# Variants of a minibinder against a bacterial nucleotidyltransferase domain

The target is a bacterial polymerase beta nucleotidyltransferase domain-containing protein.

Target sequence: MSKFGLKAEVIEQMNNVFSRFKNIEKVLIYGSRAKGNFRYNSDIDLSLLGAISYNDLLKIEMQLDDLLLPYKIDLSVFEKIENEDLKEHIRRVGKVFAC

Starting binder, the first template: SLRAEAERVFSLIMEAETVEELHEAFREYKTFSRNFVAGLFGLSPDDERLADYSFEAILNALIEAGPLAQYVYGLKRARVEKLKRIEASQ

The predicted pose of the binder on its target:
């Protein structure tokens, strides 16, 4: 059974990465995959909640990239987003990907 | 060519002096690795058919690529080592 248009093995592999970083409080998915109007190759748009440094973001991105998944993953730290329209969008449509 | 692109991305990693510069090099690595994986299946990186392949299929394709996969593994190692050096200097 897929969730957000992603196979369970994809979600499991990504969650294994997130579990290695204890300062991640929650991972939200937003965009078309959260709204349900995605295409097969739609981006995976994620935002991290927690006290996450820029160095930690790089390490998380490295480990996700190393999975060699055939998806574009767009990763941000929610509290560091400067665009208020984007933050409000994430609040409105975001769904829990990992906690 | 695959070799030329790998060498270009490697140089970007090794020339970075800040975390910000290294992040830019990581974006080039991301493009390289996506192109490499898509190429294992004869597809463009944006082809929706890529989503039909399982993780096991991707791993098997990497094994069958043999020495060519070493370009990806070498860049992965270079990224880790370079970040450690920059962190140690701060």
């Amino acid at each position: 059974m897929s969730k957000f248009g992603l196979k369970a093995e994809v979600i499991e592999q990504m969650n294994n990465v997130f579990s290695r970083f204890k300062n991640i409080e929650k991972v939200l998915i937003y965009g078309s995959r959260a709204k349900g109007n995605f295409r097969y190759n739609s981006d995976i748009d994620l935002s991290l909640l927690g006290a996450i440094s820029y160095n930690d973001l790089l390490k998380i991105e490295m480990q996700l990239d190393d999975l060699l998944l055939p998806y574009k993953i767009d990763l941000s730290v929610f509290e560091k987003i400067e665009n208020e329209d984007l933050k409000e969008h994430i609040r409105r449509v975001g769904k829990v990907f990992a906690c | 060519s695959l070799r030329a692109e790998a060498e270009r991305v490697f140089s970007l990693i090794m020339e970075a002096e800040t975390v910000e510069e290294l992040h830019e090099a990581f974006r080039e690595y991301k493009t390289f690795s996506r192109n490499f994986v898509a190429g294992l299946f004869g597809l463009s990186p944006d082809d929706e058919r890529l989503a039909d392949y399982s993780f096991e299929a991707i791993l098997n394709a990497l094994i069958e690529a043999g020495p060519l996969a070493q370009y990806v593994y070498g860049l992965k190692r270079a990224r880790v080592e370079k970040l450690k050096r920059i962190e140690a200097s701060q």

Every structure and binding effect described here comes from computation, not from measurement.

## H23M and L62D

The binder's His23, in helix 2, hydrogen-bonds to the target's Tyr54 and Glu61 and lies against Tyr54 and Leu58. Binder Leu62, in helix 4, contacts target Leu68.

With both replaced, the mutant is predicted to bind more weakly and is set aside. Its pose is uncertain. Losing histidine's polar contacts or placing a charge beside a leucine could each be responsible.

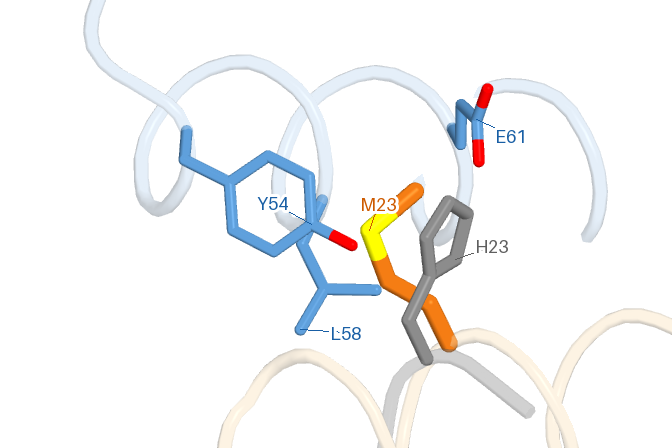
H23M near target Tyr54, Leu58 and Glu61, with the old side chain in gray, the new one in orange and target residues in blue. These views use one predicted model apiece and draw its polar contacts as dashes; some don't hold up in repeat predictions, and the text doesn't count them.

## L62R

Here binder Leu62, which rests on target Leu68, is replaced alone, by arginine. Predicted binding is weaker, so the template stays. No reliable pose emerges, but a charged side chain is probably a poor partner for a nonpolar leucine.

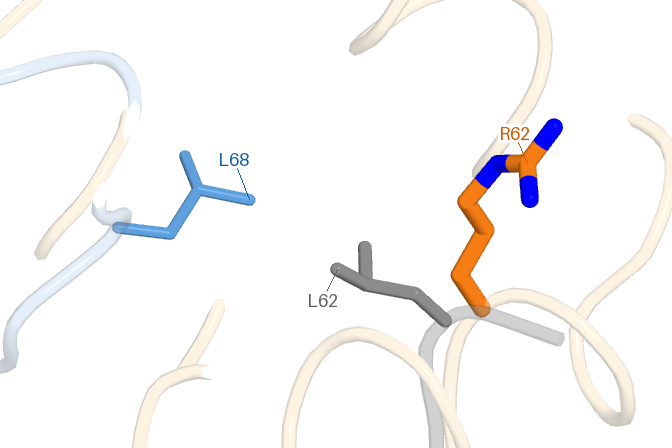
L62R beside target Leu68.

## E87A

In the binder's helix 5, Glu87 forms a salt bridge with target Lys59. The alanine mutant is predicted to bind more weakly and is dropped. Alanine cannot form that bridge, though with the pose unresolved, the cause remains open.

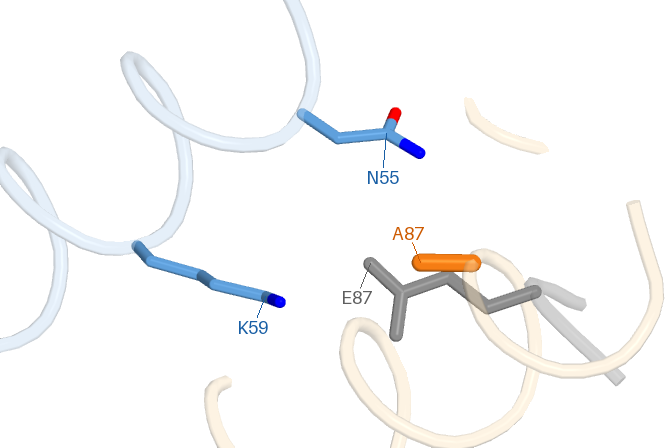
E87A laid onto the template's pose, with target Asn55 and Lys59.

## K76H

Histidine replaces the binder's Lys76, a helix 5 residue lying against target Asp66. Weaker binding is predicted, and lysine stays. The new contacts cannot be assigned, but a shorter, mostly neutral side chain may complement the acidic aspartate less well.

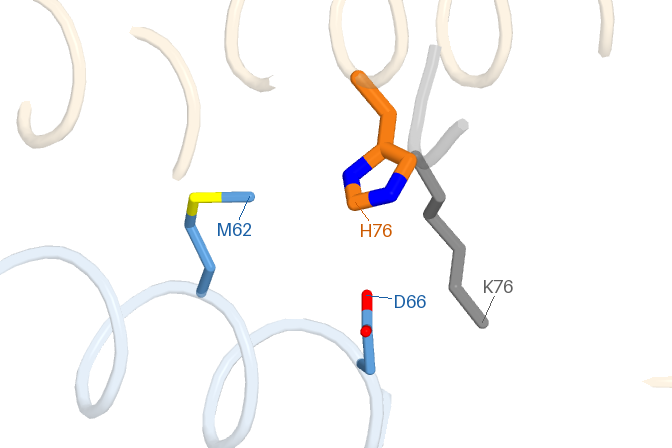
K76H near target Met62 and Asp66.

## K76E

The same binder lysine, next to target Asp66, now becomes glutamate. This mutant is predicted to bind far more weakly and is discarded. Its pose is also uncertain, but electrostatics would fit both replacements: removing the positive charge costs something, and reversing it costs more.

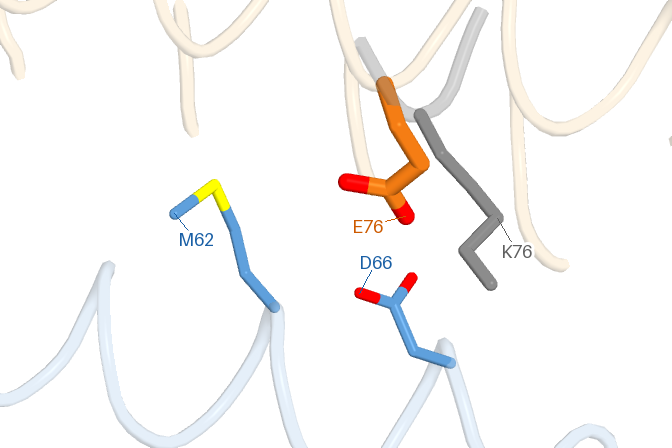
K76E superimposed on the template's pose, with target Met62 and Asp66.

## V37M

Binder Val37, in helix 2, touches target Leu68. With methionine there, the binder is expected to bind more weakly, so valine remains. There is no dependable model of this complex, though the longer side chain may fit the space poorly.

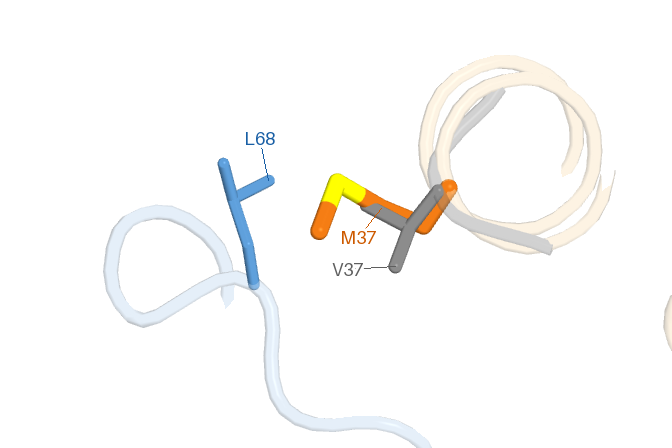
V37M laid onto the template's pose, beside target Leu68.

## Y53E

Tyr53 sits in a binder loop and only grazes target Lys7. Replacing it with glutamate weakens predicted binding, and the template is unchanged. So faint a contact does not explain the result, and the mutant's placement is unclear.

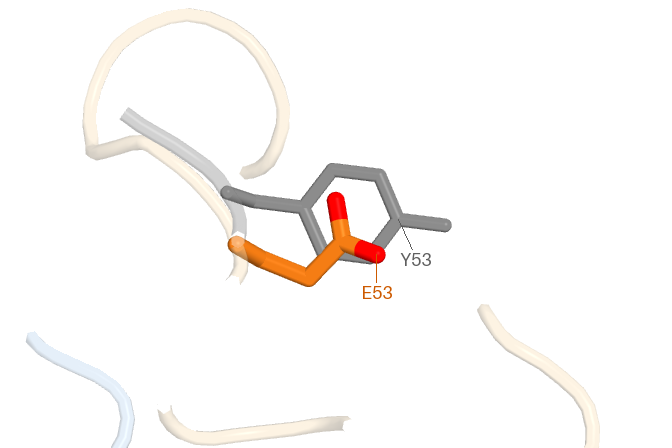
Y53E, with no target residue close enough to draw.

## R34F

Phenylalanine replaces Arg34 in the binder's helix 2. The arginine lies against target Lys72, bringing two positive charges together.

The mutant is predicted to bind far more tightly and becomes the template. Phe34 packs against target Tyr71 and Lys72, probably trading repulsion for nonpolar contact. Elsewhere, binder Tyr29 gains a hydrogen bond to target Asp65, while binder Ala51 and Asp52 engage target Tyr40. The binder's Lys30, Val37 and Phe55 lose contacts with the target's Asp65, Leu68 and Glu9, respectively.

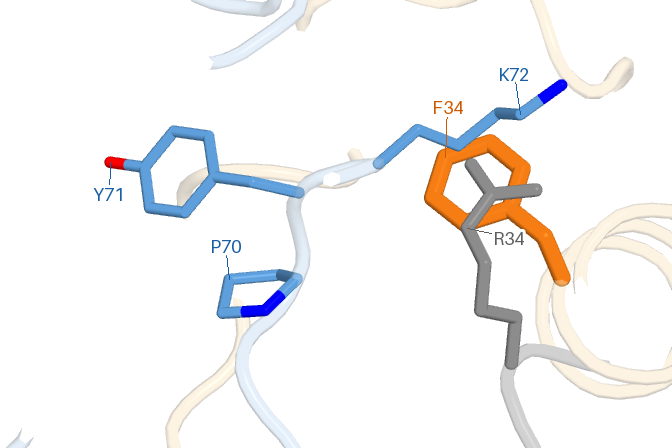
R34F with target Pro70, Tyr71 and Lys72.

## R79A

Binder Arg79, in helix 5, lies against target Met62 and forms a salt bridge with target Asp65. Cutting it back to alanine gives much tighter predicted binding, and R79A joins R34F in the template.

Ala79 only brushes target Met62. Binder Phe26 now reaches target Asp65, binder Asp46 pairs with target Lys72, and binder Asp52 settles against target Tyr40, while the binder's Glu20 and Tyr29 lose contacts. The local contacts do not explain the gain, although removing a bulky residue may let the interface seat better.

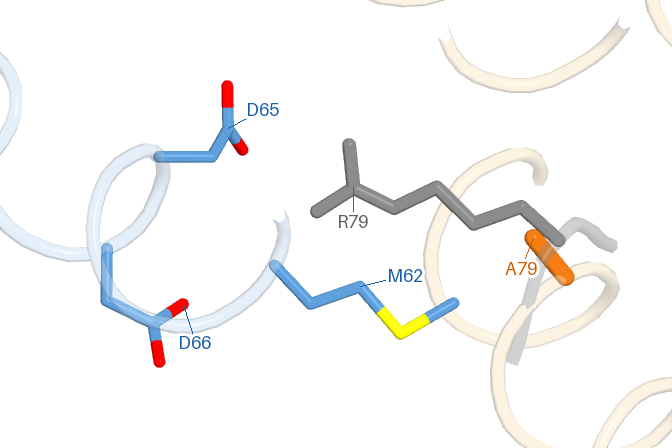
R79A with target Met62, Asp65 and Asp66.

## F55S

Serine replaces binder Phe55, which in helix 4 now contacts target Leu67 and Leu68. Predicted binding is about the same, so phenylalanine stays. Ser55 still touches target Leu68. New contacts from binder Glu20 to target Tyr54 and from binder Ile58 to target Pro70 may offset the missing ring.

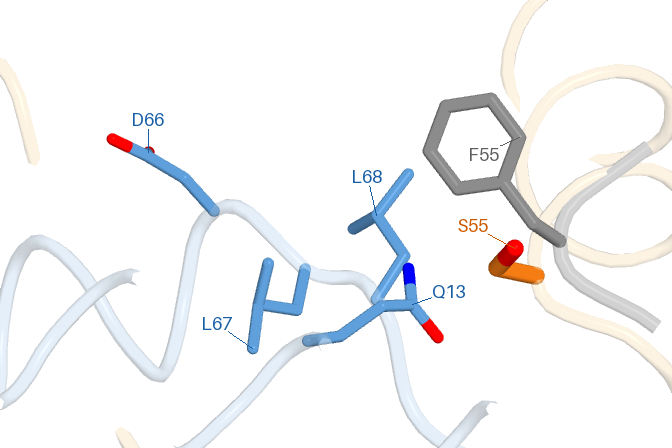
F55S with target Gln13, Asp66, Leu67 and Leu68.

## F34H

The template's Phe34 covers Pro70, Tyr71 and Lys72 in a target loop. A histidine mutant is predicted to bind more weakly and is not kept. His34 retains only the contact with target Lys72, suggesting that phenylalanine contributes its broad nonpolar face as well as its lack of charge.

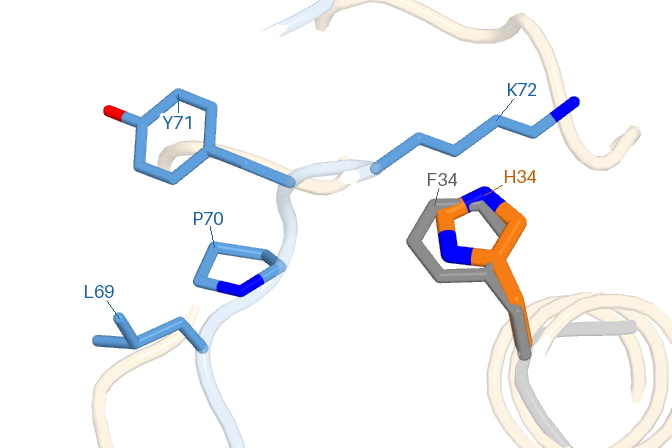
F34H with target Leu69, Pro70, Tyr71 and Lys72.

## E87G

Glycine replaces binder Glu87, which now hydrogen-bonds to target Asn55 besides pairing with target Lys59. Computed binding hardly changes, and the template stays.

Gly87 makes no lasting target contact, while binder Glu20 regains its contact with target Tyr54. The salt bridge seems dispensable here. E87A was made on an earlier template, which may account for its different outcome.

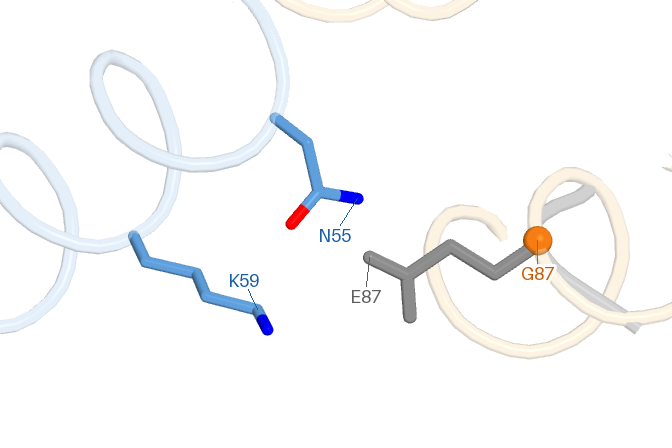
E87G near target Asn55 and Lys59.

## D46S and L59V

Asp46, in a binder loop, makes a backbone hydrogen bond to target Asn41 and a salt bridge to target Lys72. Binder Leu59, in helix 4, rests on target Leu68.

The double mutant is predicted to bind about as tightly as the template and is not adopted. Ser46 keeps the backbone bond but not the bridge. Target Leu68 is scarcely reached by binder Val59 and loses its contact with binder Leu62. New contacts between binder Glu20 and target Tyr54 may compensate.

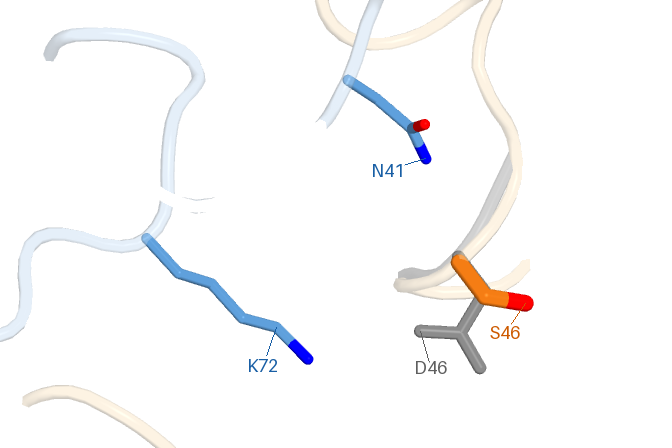
D46S near target Asn41 and Lys72.

## L59F

Binder Leu59, against target Leu68, now becomes phenylalanine. No appreciable change in binding is predicted, so leucine remains. Phe59 meets the same target leucine, and binder Glu20 again touches target Tyr54. The larger side chain finds no new partner, which may be why it adds nothing.

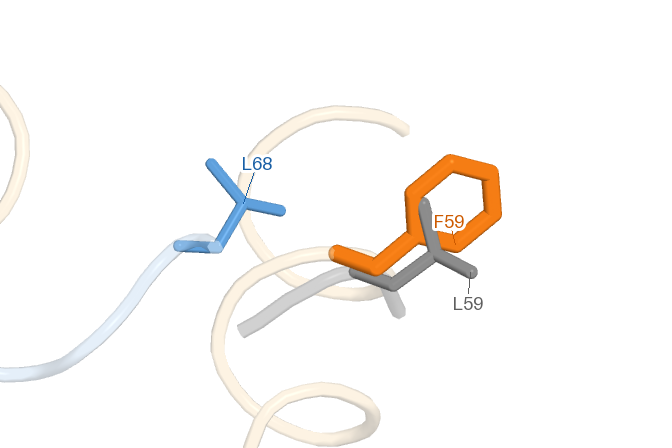
L59F beside target Leu68.

## D46N

Asparagine replaces binder Asp46, the partner of target Asn41 and Lys72. Predicted binding stays level, and the template is retained. Asn46 keeps only the backbone bond to target Asn41, and binder Glu20 picks up target Tyr54. As with serine, the charge at this position appears unnecessary.

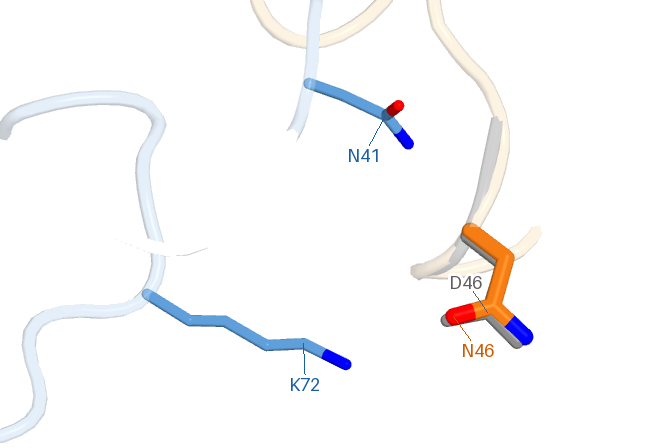
D46N near target Asn41 and Lys72.

## R27K and S33K

Two residues in the binder's helix 2 become lysine. Arg27 has only a glancing contact with target Leu75, as does Ser33 with target Asp65.

This mutant is predicted to bind more tightly, and both replacements enter the template. Lys27 has no stable target contact, whereas Lys33 lies along target Asp65, forming a salt bridge and hydrogen-bonding to its backbone. Binder Glu20 and Tyr29 gain hydrogen bonds to target Tyr54 and Asp65, respectively, while binder His23, Phe34 and Asp46 each lose a contact. The new charge pair is a plausible reason, but neither replacement is tested alone.

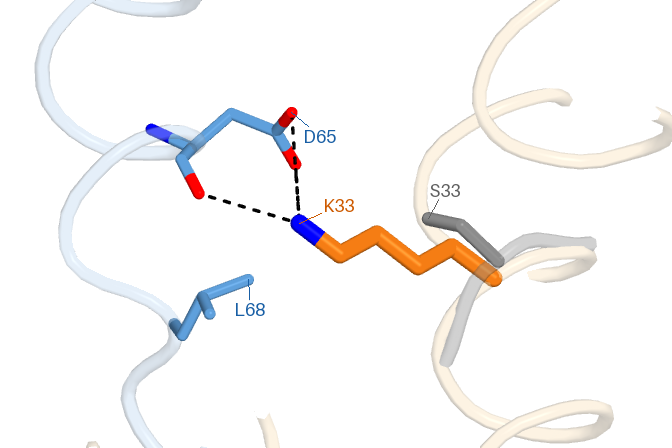
S33K with target Asp65 and Leu68.

## K30Y and E48S

Binder Lys30, in helix 2, forms a salt bridge with target Glu61 and hydrogen-bonds to the backbone of target Ile73. Binder Glu48, in helix 3, lies against target Tyr40 and Asn41.

Together, the replacements weaken predicted binding, and neither is kept. Tyr30 bonds to the backbone of target Tyr71 instead, and Ser48 touches only target Asn41. Binder Val19 and Ile58 also lose contact with target Leu58 and Pro70, respectively. The missing salt bridge, the reduced packing or both may be responsible.

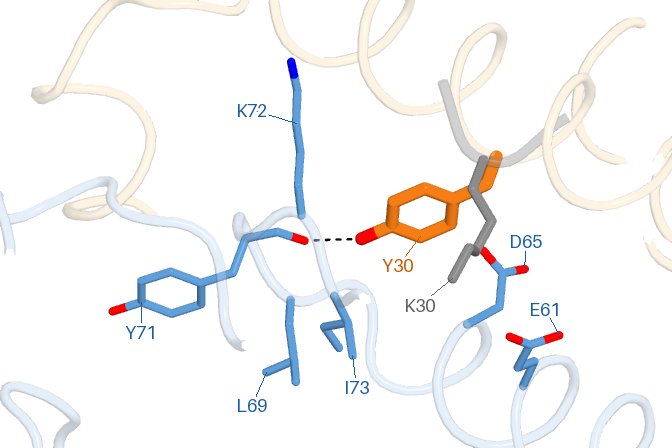
K30Y with target Glu61, Asp65, Leu69, Tyr71, Lys72 and Ile73.

## H23Y

Tyrosine replaces binder His23, which now touches target Leu57 and hydrogen-bonds to target Glu61. The mutant is predicted to bind much as the template does, so histidine stays.

Tyr23 spreads across target Tyr54, Leu57, Leu58 and Glu61 and bonds to the backbone of target Leu75. Binder Asp46 regains its bridge to target Lys72. These gains may merely balance the lost hydrogen bond to target Glu61.

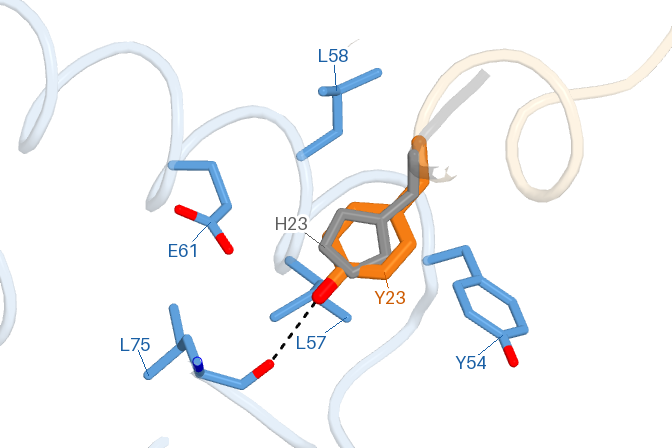
H23Y with target Tyr54, Leu57, Leu58, Glu61 and Leu75.

## The final design and what the target wants

The best design carries R27K, S33K, R34F and R79A. It is predicted to bind far more tightly than the starting binder, with a confidently modelled interface.

Final sequence: SLRAEAERVFSLIMEAETVEELHEAFKEYKTFKFNFVAGLFGLSPDDERLADYSFEAILNALIEAGPLAQYVYGLKRAAVEKLKRIEASQ

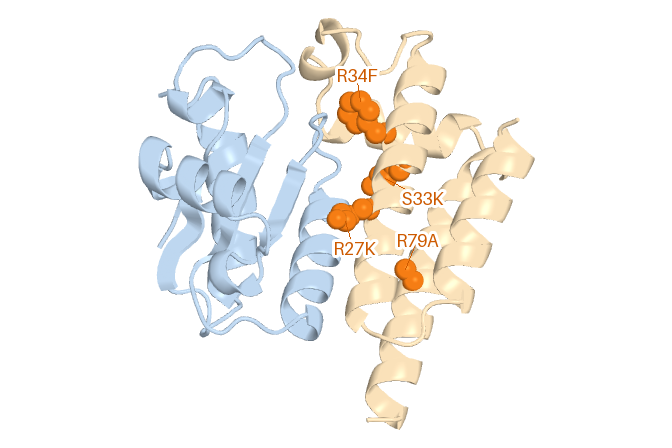
The whole final complex, with the target in pale blue, the binder in pale orange and side chains that differ from the start as orange spheres.

The predictions favor a nonpolar aromatic ring at binder position 34, against target Tyr71 and Lys72, and a small alanine over arginine at binder position 79. They also favor lysines facing the target's acidic patch: binder Lys30 pairs with target Glu61, binder Lys33 with target Asp65, and binder Lys76 with target Asp65 and Asp66. Of these lysines, only Lys76 is tested alone.

Nonpolar contacts surround those charges in the model. Binder Val19, Leu22, Phe26, Val80 and Leu83 cover target Leu58 and Met62, while the binder's helix 4 gathers around target Leu68. On later templates, binder positions 23, 46, 55, 59 and 87 each tolerate some change without a predicted gain.

In the binder, the predictions argue against arginine or histidine at 34, methionine at 37, glutamate at 53, a charged residue at 62, and losing or, above all, reversing the positive charge at 76.